# Substitutions in a nanobody against a CENP-V/GFA domain-containing protein

The target is a CENP-V/GFA domain-containing protein from leotiomyceta.

Target sequence, possibly one domain of the protein: MSSGHCLCGGVKVEVSGDPVAVVLRYCLDCRKTSGSTHGLNWVVPGDLVQLEGPSKTFTKLSKAGNPVTNTFCPTCGTTVFRDGPAAPGIKFVKAGIFDGPELLATIKPQGEIFVSRRPVWMSPIEGASQKKEMME

Starting nanobody, numbered sequentially rather than by an antibody scheme: QVQLQESGGGLVQPGGSLRLSCAASGFTISTADMSWVRQAPGEGREWVSTIFSSGGKKYYADSVKGRFTIARDNVKNTLYLLMDSLKSDDTAVYYCARYGEWSYEYAYWGQGTQVTVSS

Structure prediction before any mutation:
């Protein structure tokens, strides 16, 4: 069981299991929703994710025309996860919302995607798969 | 190249059973995360079930829990959906789909197989 919340605490997320994957994603949308050089996503079956509190959504079409819905706290702006019909049954939970720093230290990303956008001052994660684009 | 071919659909009475098959080629099914997704006439696509390669974990939409079982046969390289206690609301075209390895967005789809549940 992993518990996280937005910056103000009003939106809470619980994950009742392990992620099926942990991935860094360097695309521009992930940069904007995370306020960072990348998004750190736990890939989680949607049935394992419980959302509590006053959240809102924002949906943007991907380049391929698929809706991508971001769920966030309207009070503090923290994005907690995204989902959409291109990946049904899956939520991409922003791992930075979890309170346990030891948990983050023990779950190493297995993949990095959109690595052509990784800043030149960041090194690849050792042992993780490297993908330049989302599609092979 | 990756190909997915569904079969096993048909006409069945309410309460009946069917087994859908999805023959995979171009990849090893034991290493892939895969789903069944259905689409009823005039409606959007609805996720039915997912099986993950790591640990073989299986997940189901609330509408099918307890009635449907997702499974794979690594020897035959085939994904199955075992459907019991079928209802008219289960009438749809059923697709199998494979997630992209790290994107976890559907990268490959089959052509679909029609399931019709009517008295």
């Amino acid at each position: 069981m992993s518990s996280g919340h937005c910056l103000c605490g009003g939106v809470k997320v619980e994950v009742s299991g392990d992620p099926v994957a942990v991935v860094l994603r360097y695309c521009l949308d992930c940069r904007k929703t995370s306020g960072s050089t990348h998004g750190l996503n736990w890939v989680v079956p949607g049935d394992l994710v419980q959302l509590e509190g006053p959240s809102k959504t924002f949906t943007k079409l991907s380049k391929a025309g698929n809706p991508v819905t971001n769920t966030f706290c309207p009070t503090c702006g923290t994005t907690v996860f995204r989902d959409g019909p291109a990946a049904p049954g899956i939520k991409f939970v922003k791992a930075g919302i979890f309170d346990g720093p030891e948990l983050l230290a023990t779950i190493k990303p297995q993949g990095e995607i959109f690595v052509s956008r990784r800043p030149v001052w960041m090194s690849p994660i050792e042992g993780a798969s490297q993908k330049k684009e989302m599609m092979e | 190249q990756v190909q997915l071919q569904e079969s096993g659909g048909g006409l069945v009475q309410p309460g009946g059973s069917l087994r859908l098959s999805c023959a995979a080629s171009g990849f090893t099914i034991s290493t892939a995360d895969m789903s069944w997704v259905r689409q009823a006439p005039g409606e959007g696509r609805e996720w039915v079930s997912t099986i993950f390669s790591s640990g073989g974990k299986k997940y189901y939409a609330d509408s099918v829990k307890g009635r449907f079982t997702i499974a794979r046969d690594n020897v035959k390289n085939t994904l199955y959906l075992l459907m019991d206690s079928l209802k008219s609301d289960d009438t749809a075209v059923y697709y199998c789909a494979r997630y992209g390895e790290w994107s976890y967005e559907y990268a490959y789809w089959g052509q679909g197989t029609q399931v019709t549940v009517s008295s």

Every structure and outcome here is computed, and none comes from a measurement.

Design 1. The substitution Y104F removes the hydroxyl from a tyrosine in the nanobody's CDR3 loop that lies against target V20, A21, V43 and F92. Predicted binding is much weaker than for the starting sequence, which remains the working design. The variant cannot be placed reliably on the target. Since the ring is retained, the hydroxyl appears to matter, although the tyrosine's contacts include no hydrogen bond that would explain why.

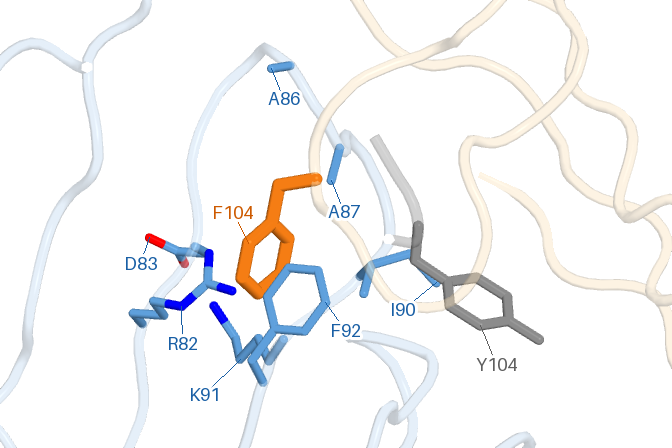
Y104F laid onto the earlier design's pose, with the old side chain gray, the new one orange and target residues, including A87, I90 and F92, blue. Only one of the repeated predictions is pictured each time, with dashes for its possible hydrogen bonds; only those that persist from model to model count as bonds in the text.

Design 2. E105R reverses the charge of a CDR3 glutamate that touches target loop residues A86 and M134. The calculation strongly disfavors it and yields no dependable complex. Arginine is longer as well as positive, and either property could be at odds with this site.

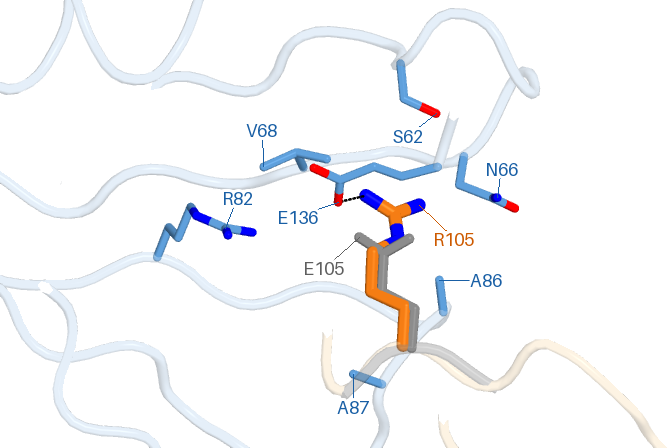
E105R, shown with target residues including R82, A86, A87 and E136.

Design 3. In CDR2, Y59F takes the hydroxyl off a tyrosine resting on target P45 and L48. This design scores above the start and becomes the working design. F59 keeps both contacts and also touches target D47. Proline and leucine offer a nonpolar surface, which may suit a plain ring better than one carrying a polar group.

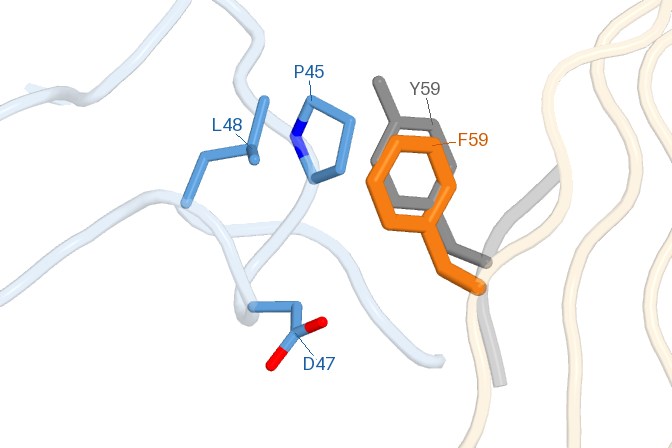
Y59F beside target P45, D47 and L48.

Design 4. F59Q puts a flexible amide in place of the CDR2 ring that meets target P45, D47 and L48. The predicted effect is large and negative, so F59 stays. Glutamine's contacts cannot be read from the uncertain model, but a polar side chain is probably a poor partner for the proline and leucine.

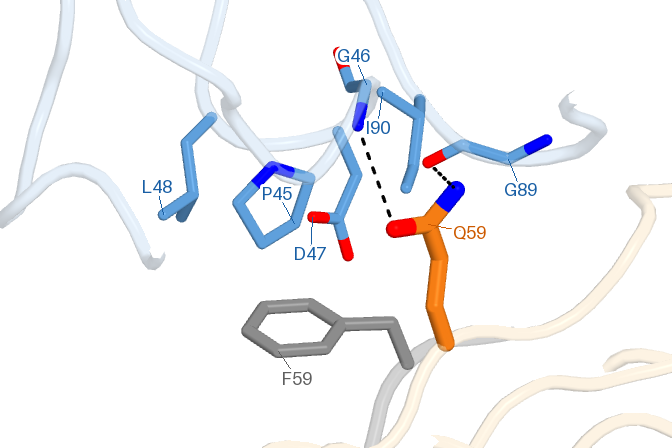
F59Q with target P45, G46, D47, L48, G89 and I90.

Design 5. Back in CDR3, Y104I exchanges the tyrosine on target V20, A21, V43 and F92 for a branched aliphatic residue. It scores far below the working design, and no convincing binding arrangement emerges. Isoleucine is hydrophobic like these strand residues, but it may lack the reach and flat face needed to cover them.

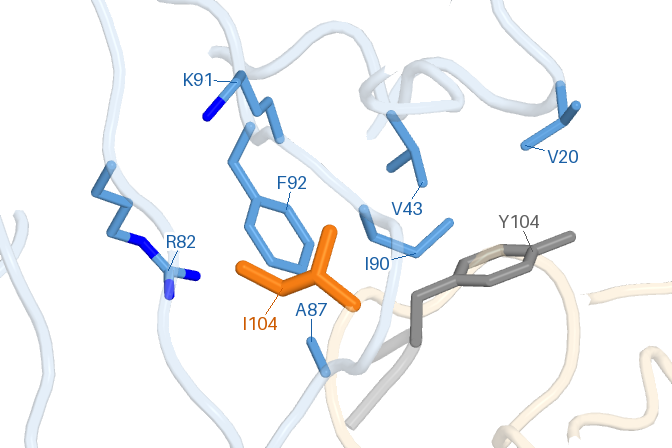
Y104I superimposed on the earlier design's pose, near target V20, V43, I90 and F92.

Design 6. F59L replaces the CDR2 phenylalanine against target P45, D47 and L48 with leucine. Predicted binding is far weaker, and the nanobody's position on the target becomes uncertain. With tyrosine and phenylalanine both well ahead of glutamine and leucine, the likely requirement here is an aromatic ring, beyond hydrophobicity alone.

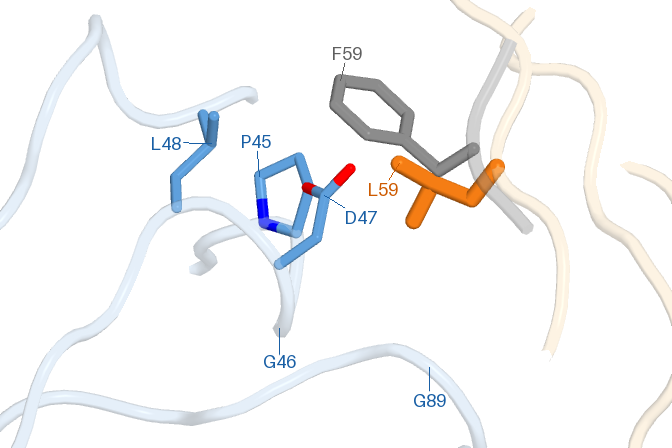
F59L alongside target P45, G46, D47, L48 and G89.

Design 7. Y104F is now made with F59 present, altering the CDR3 ring that contacts target V20, A21, V43 and F92. It is heavily disfavored by the calculation, again without a trustworthy complex. The preference for tyrosine therefore holds with either aromatic residue at binder position 59.

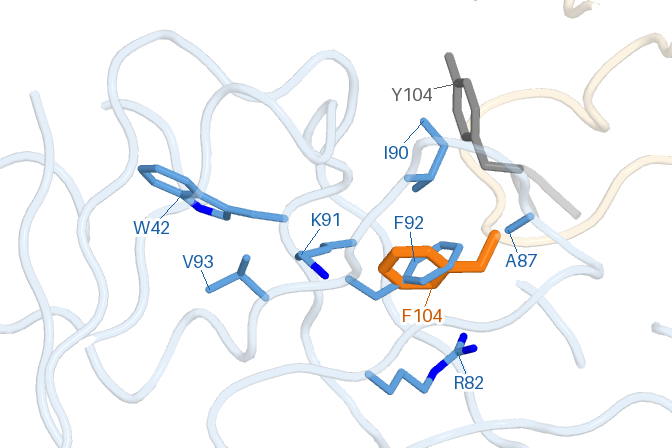
Y104F overlaid on the earlier design's pose, with target residues including W42, I90, K91 and F92.

Design 8. T50V swaps a hydroxyl for a methyl group on a CDR2 threonine that only grazes target P88. The predicted effect is negative, and T50 is retained. Valine makes no lasting contact with the target, and the nanobody shifts: its F59 leaves target D47, and its W102 loses a hydrogen bond to target S129. Because threonine and valine are similar in shape, the hydroxyl may help set the geometry of the binding loops.

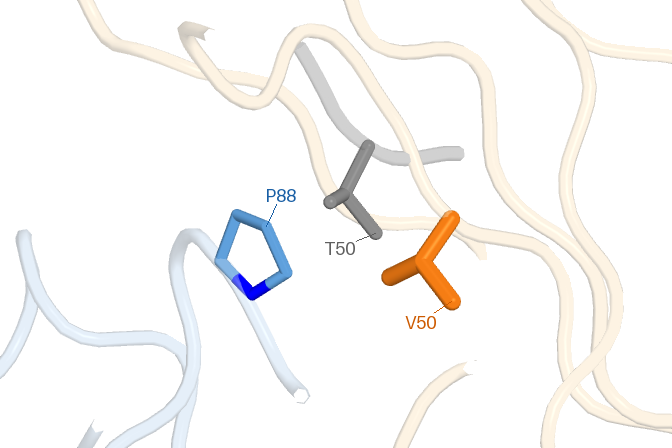
T50V next to target P88.

Design 9. Y99L changes a CDR3 tyrosine that lies against target P88 and I90 and hydrogen-bonds to the P88 backbone. Predicted binding is stronger, so L99 joins F59 in the working design. Leucine gives up the hydrogen bond and only brushes I90. Elsewhere, binder E101 gains packing against target K131, while F59 loses its contact with target D47. The local contacts do not explain the gain; perhaps a smaller residue lets CDR3 settle more comfortably.

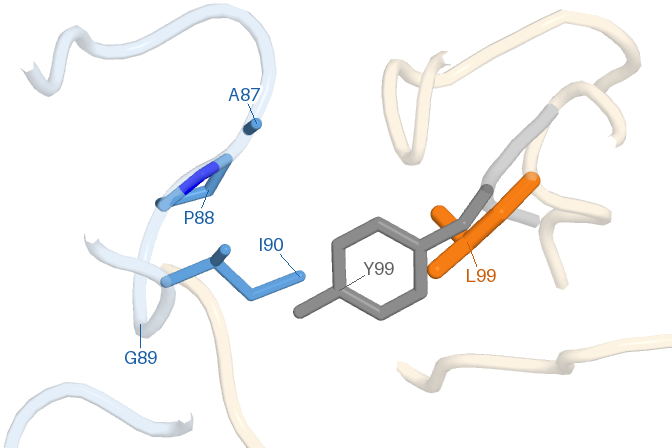
Y99L at the target segment A87, P88, G89 and I90.

Design 10. F52M substitutes methionine for a CDR2 phenylalanine that sits on target V20 and I90. The design falls far below the working design in the calculation, with no reliable placement on the target. A rigid ring plausibly bridges these two nonpolar residues better than a narrow, flexible chain can.

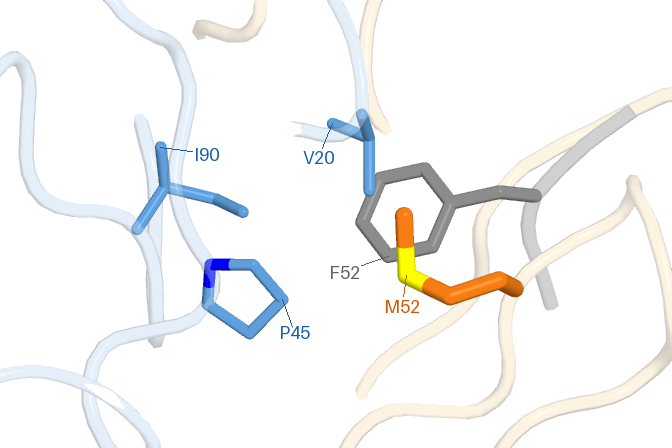
F52M among target V20, P45 and I90.

Design 11. Also in CDR2, S54K puts a long, positive side chain where serine lightly touches target V20. The calculation disfavors the substitution. Lysine finds no stable partner on the target, so it may add bulk and charge beside a nonpolar residue with nothing in return.

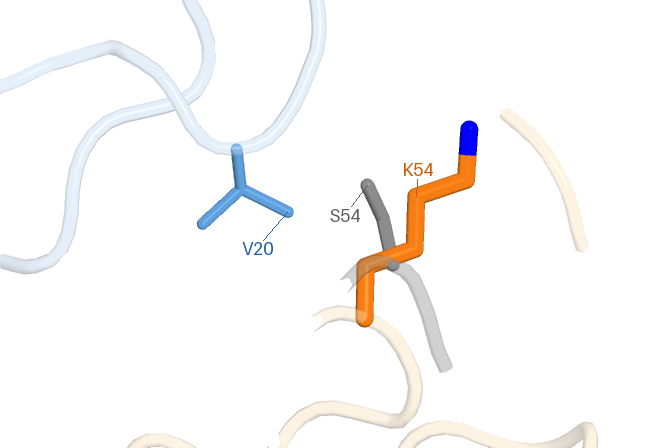
S54K near target V20.

Design 12. Y104I is made in the working design carrying F59 and L99, where the CDR3 tyrosine touches target V20, A21, V43, I90 and F92. Predicted binding is much weaker, and the modelled complex is too uncertain to interpret. Neither isoleucine nor phenylalanine stands in for tyrosine, suggesting that the site depends on the whole side chain, ring and hydroxyl together.

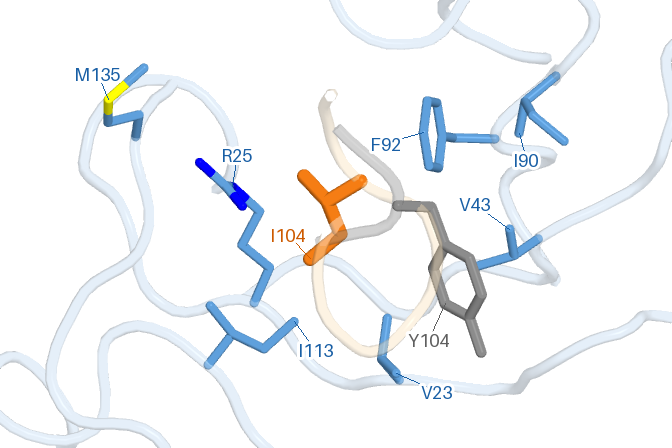
Y104I with target residues including V23, V43, I90 and F92.

Design 13. S103I places a larger, nonpolar residue at a CDR3 serine in contact with target M134. The predicted effect is strongly negative, and no well-defined complex results. Although isoleucine is chemically a reasonable neighbor for methionine, its branching close to the backbone could distort the loop between binder W102 and Y104.

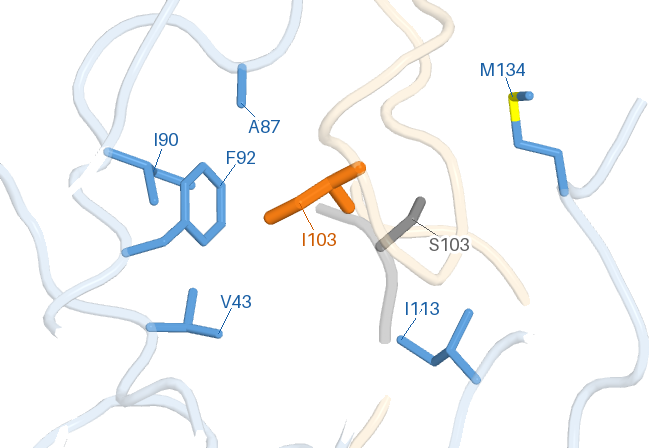
S103I with target residues including I90, F92, I113 and M134.

Design 14. E105F trades the CDR3 glutamate, which now rests on target A86, for an uncharged ring. This scores far below the working design and leaves the binding arrangement unresolved. Arginine and phenylalanine both add bulk and remove the negative charge, so either change might account for the two results.

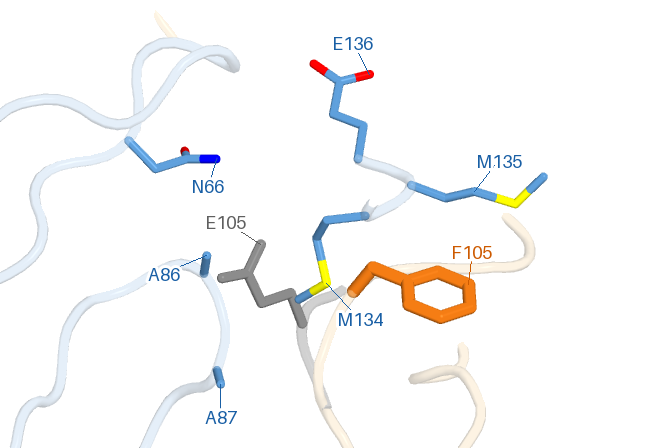
E105F amid target N66, A86, A87, M134, M135 and E136.

Design 15. W102V puts valine in place of a CDR3 tryptophan that contacts target A21, V23, Q110, G111, I113, S129 and K131, with a hydrogen bond to S129. It is disfavored by a wide margin in the calculation. Valine reaches only G111, I113 and K131, and the hydrogen bond is gone. Binder L99 gains packing on target I90, and binder Y106 gains contact with target A87 and a hydrogen bond to the P88 backbone. These additions apparently cannot make up for the broad surface that tryptophan covers.

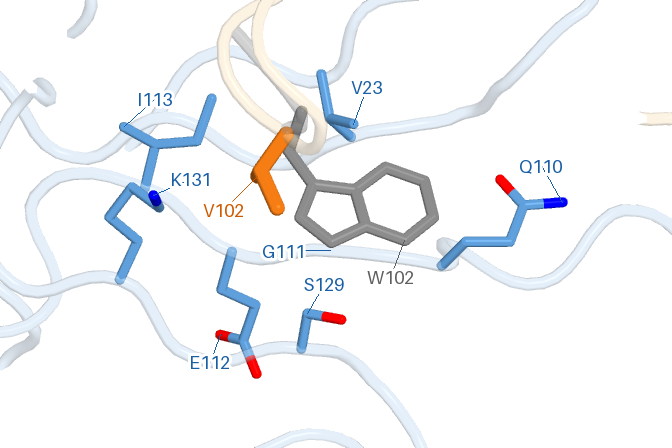
W102V with target residues including V23, G111, I113, S129 and K131.

Design 16. W102T introduces a small hydroxyl-bearing residue at the same CDR3 site, where tryptophan spans the target surface from A21 and V23 to S129 and K131. Predicted binding is far weaker, and the nanobody has no credible docking position. Threonine can form hydrogen bonds, but like valine it is probably too short to do the work of the indole ring.

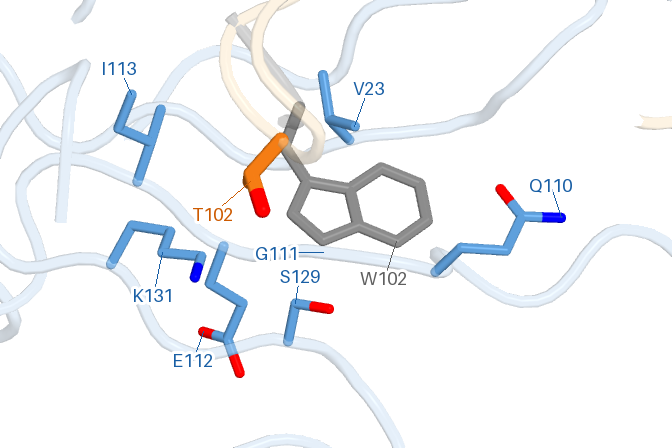
W102T with target residues including V23, Q110, I113, S129 and K131.

Design 17. R98W replaces an arginine at the base of CDR3 that has no persistent contact with the target. The predicted effect is large and negative. Tryptophan does not engage the target either, but the nanobody moves: its E101 loses packing on target K131, and its W102 loses packing on target S129 and K131. R98 may thus support the loop's shape from outside the interface.

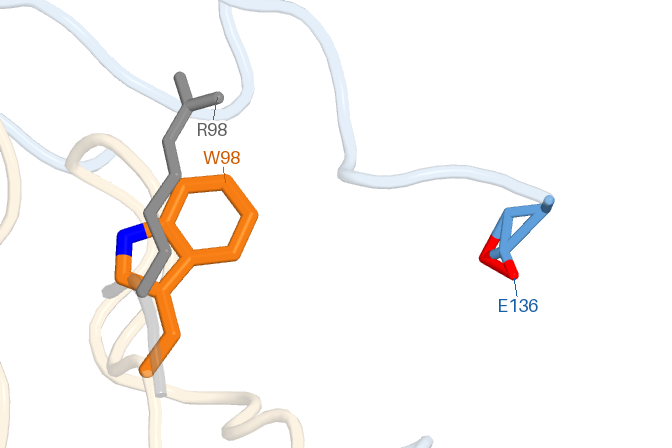
R98W shown with target E136.

Design 18. Y106V shortens a CDR3 residue that lies against target A86 and P88 and forms a backbone-to-backbone hydrogen bond with A86. The calculation strongly favors it, and it becomes the working design. Valine keeps the hydrogen bond, which needs no particular side chain, and the P88 contact, while giving up packing on A86. Binder V37 and L99 now press against P88, and binder E105 forms a salt bridge with target R25. Removing the bulky ring may allow the target loop to nestle closer to the nanobody.

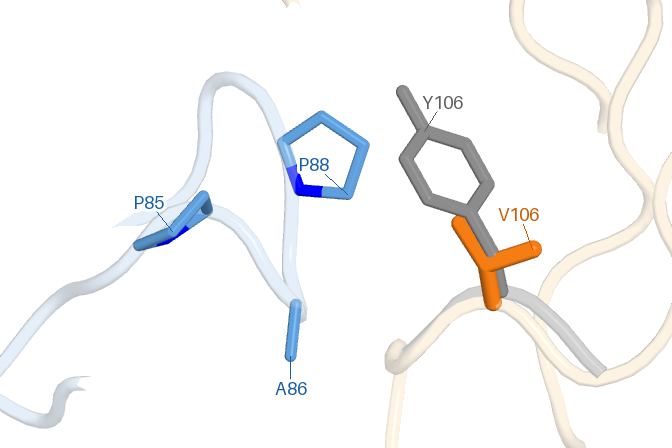
Y106V beside target P85, A86 and P88.

The best design of the series is design 18, which carries Y59F, Y99L and Y106V. Its predicted binding is much stronger than that of the start, and its interface is modelled with confidence.

Its sequence is: QVQLQESGGGLVQPGGSLRLSCAASGFTISTADMSWVRQAPGEGREWVSTIFSSGGKKFYADSVKGRFTIARDNVKNTLYLLMDSLKSDDTAVYYCARLGEWSYEVAYWGQGTQVTVSS

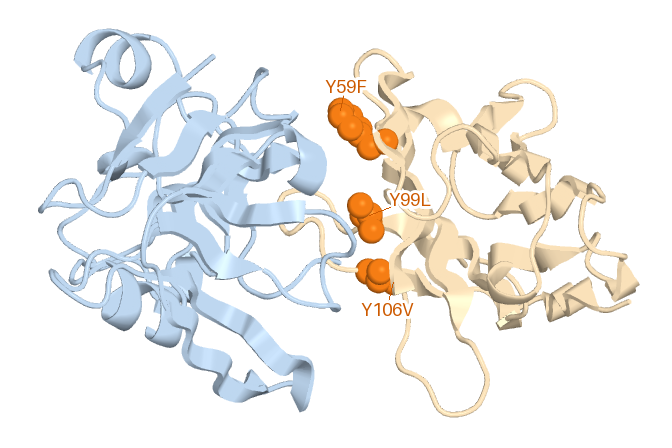
The whole final complex, with the target pale blue, the binder pale orange and the side chains changed by Y59F, Y99L and Y106V as orange spheres.

Against this target, the predictions favor aromatic side chains over the largely nonpolar strand surface. Binder W102 covers target A21, V23, Q110, G111 and K131 and hydrogen-bonds to S129. Binder Y104 covers target V20, A21, V43, I90 and F92, and even phenylalanine does not replace it. In CDR2, phenylalanine is preferred at position 52, against target V20, P45 and I90, and at position 59, against target P45 and L48.

Around the target loop bearing P88, the predictions instead favor smaller aliphatic residues over tyrosine: leucine at binder position 99 and valine at 106. They share that proline with framework residues V37 and W47, while the V106 backbone bonds to target A86. Binder A107 and Y108 rest on target M135. Salt bridges join binder K65, E101 and E105 to target D47, K131 and R25, respectively, although only E105 among these is varied.

The changes to avoid, by these calculations, are replacing the rings at binder positions 52, 59, 102 and 104 with nonaromatic residues, putting bulky side chains at S103 or E105, and placing lysine at S54. Binder T50 and R98 are also best kept, since they have little direct contact with the target yet the substitutions tried there shift the modelled complex and weaken predicted binding.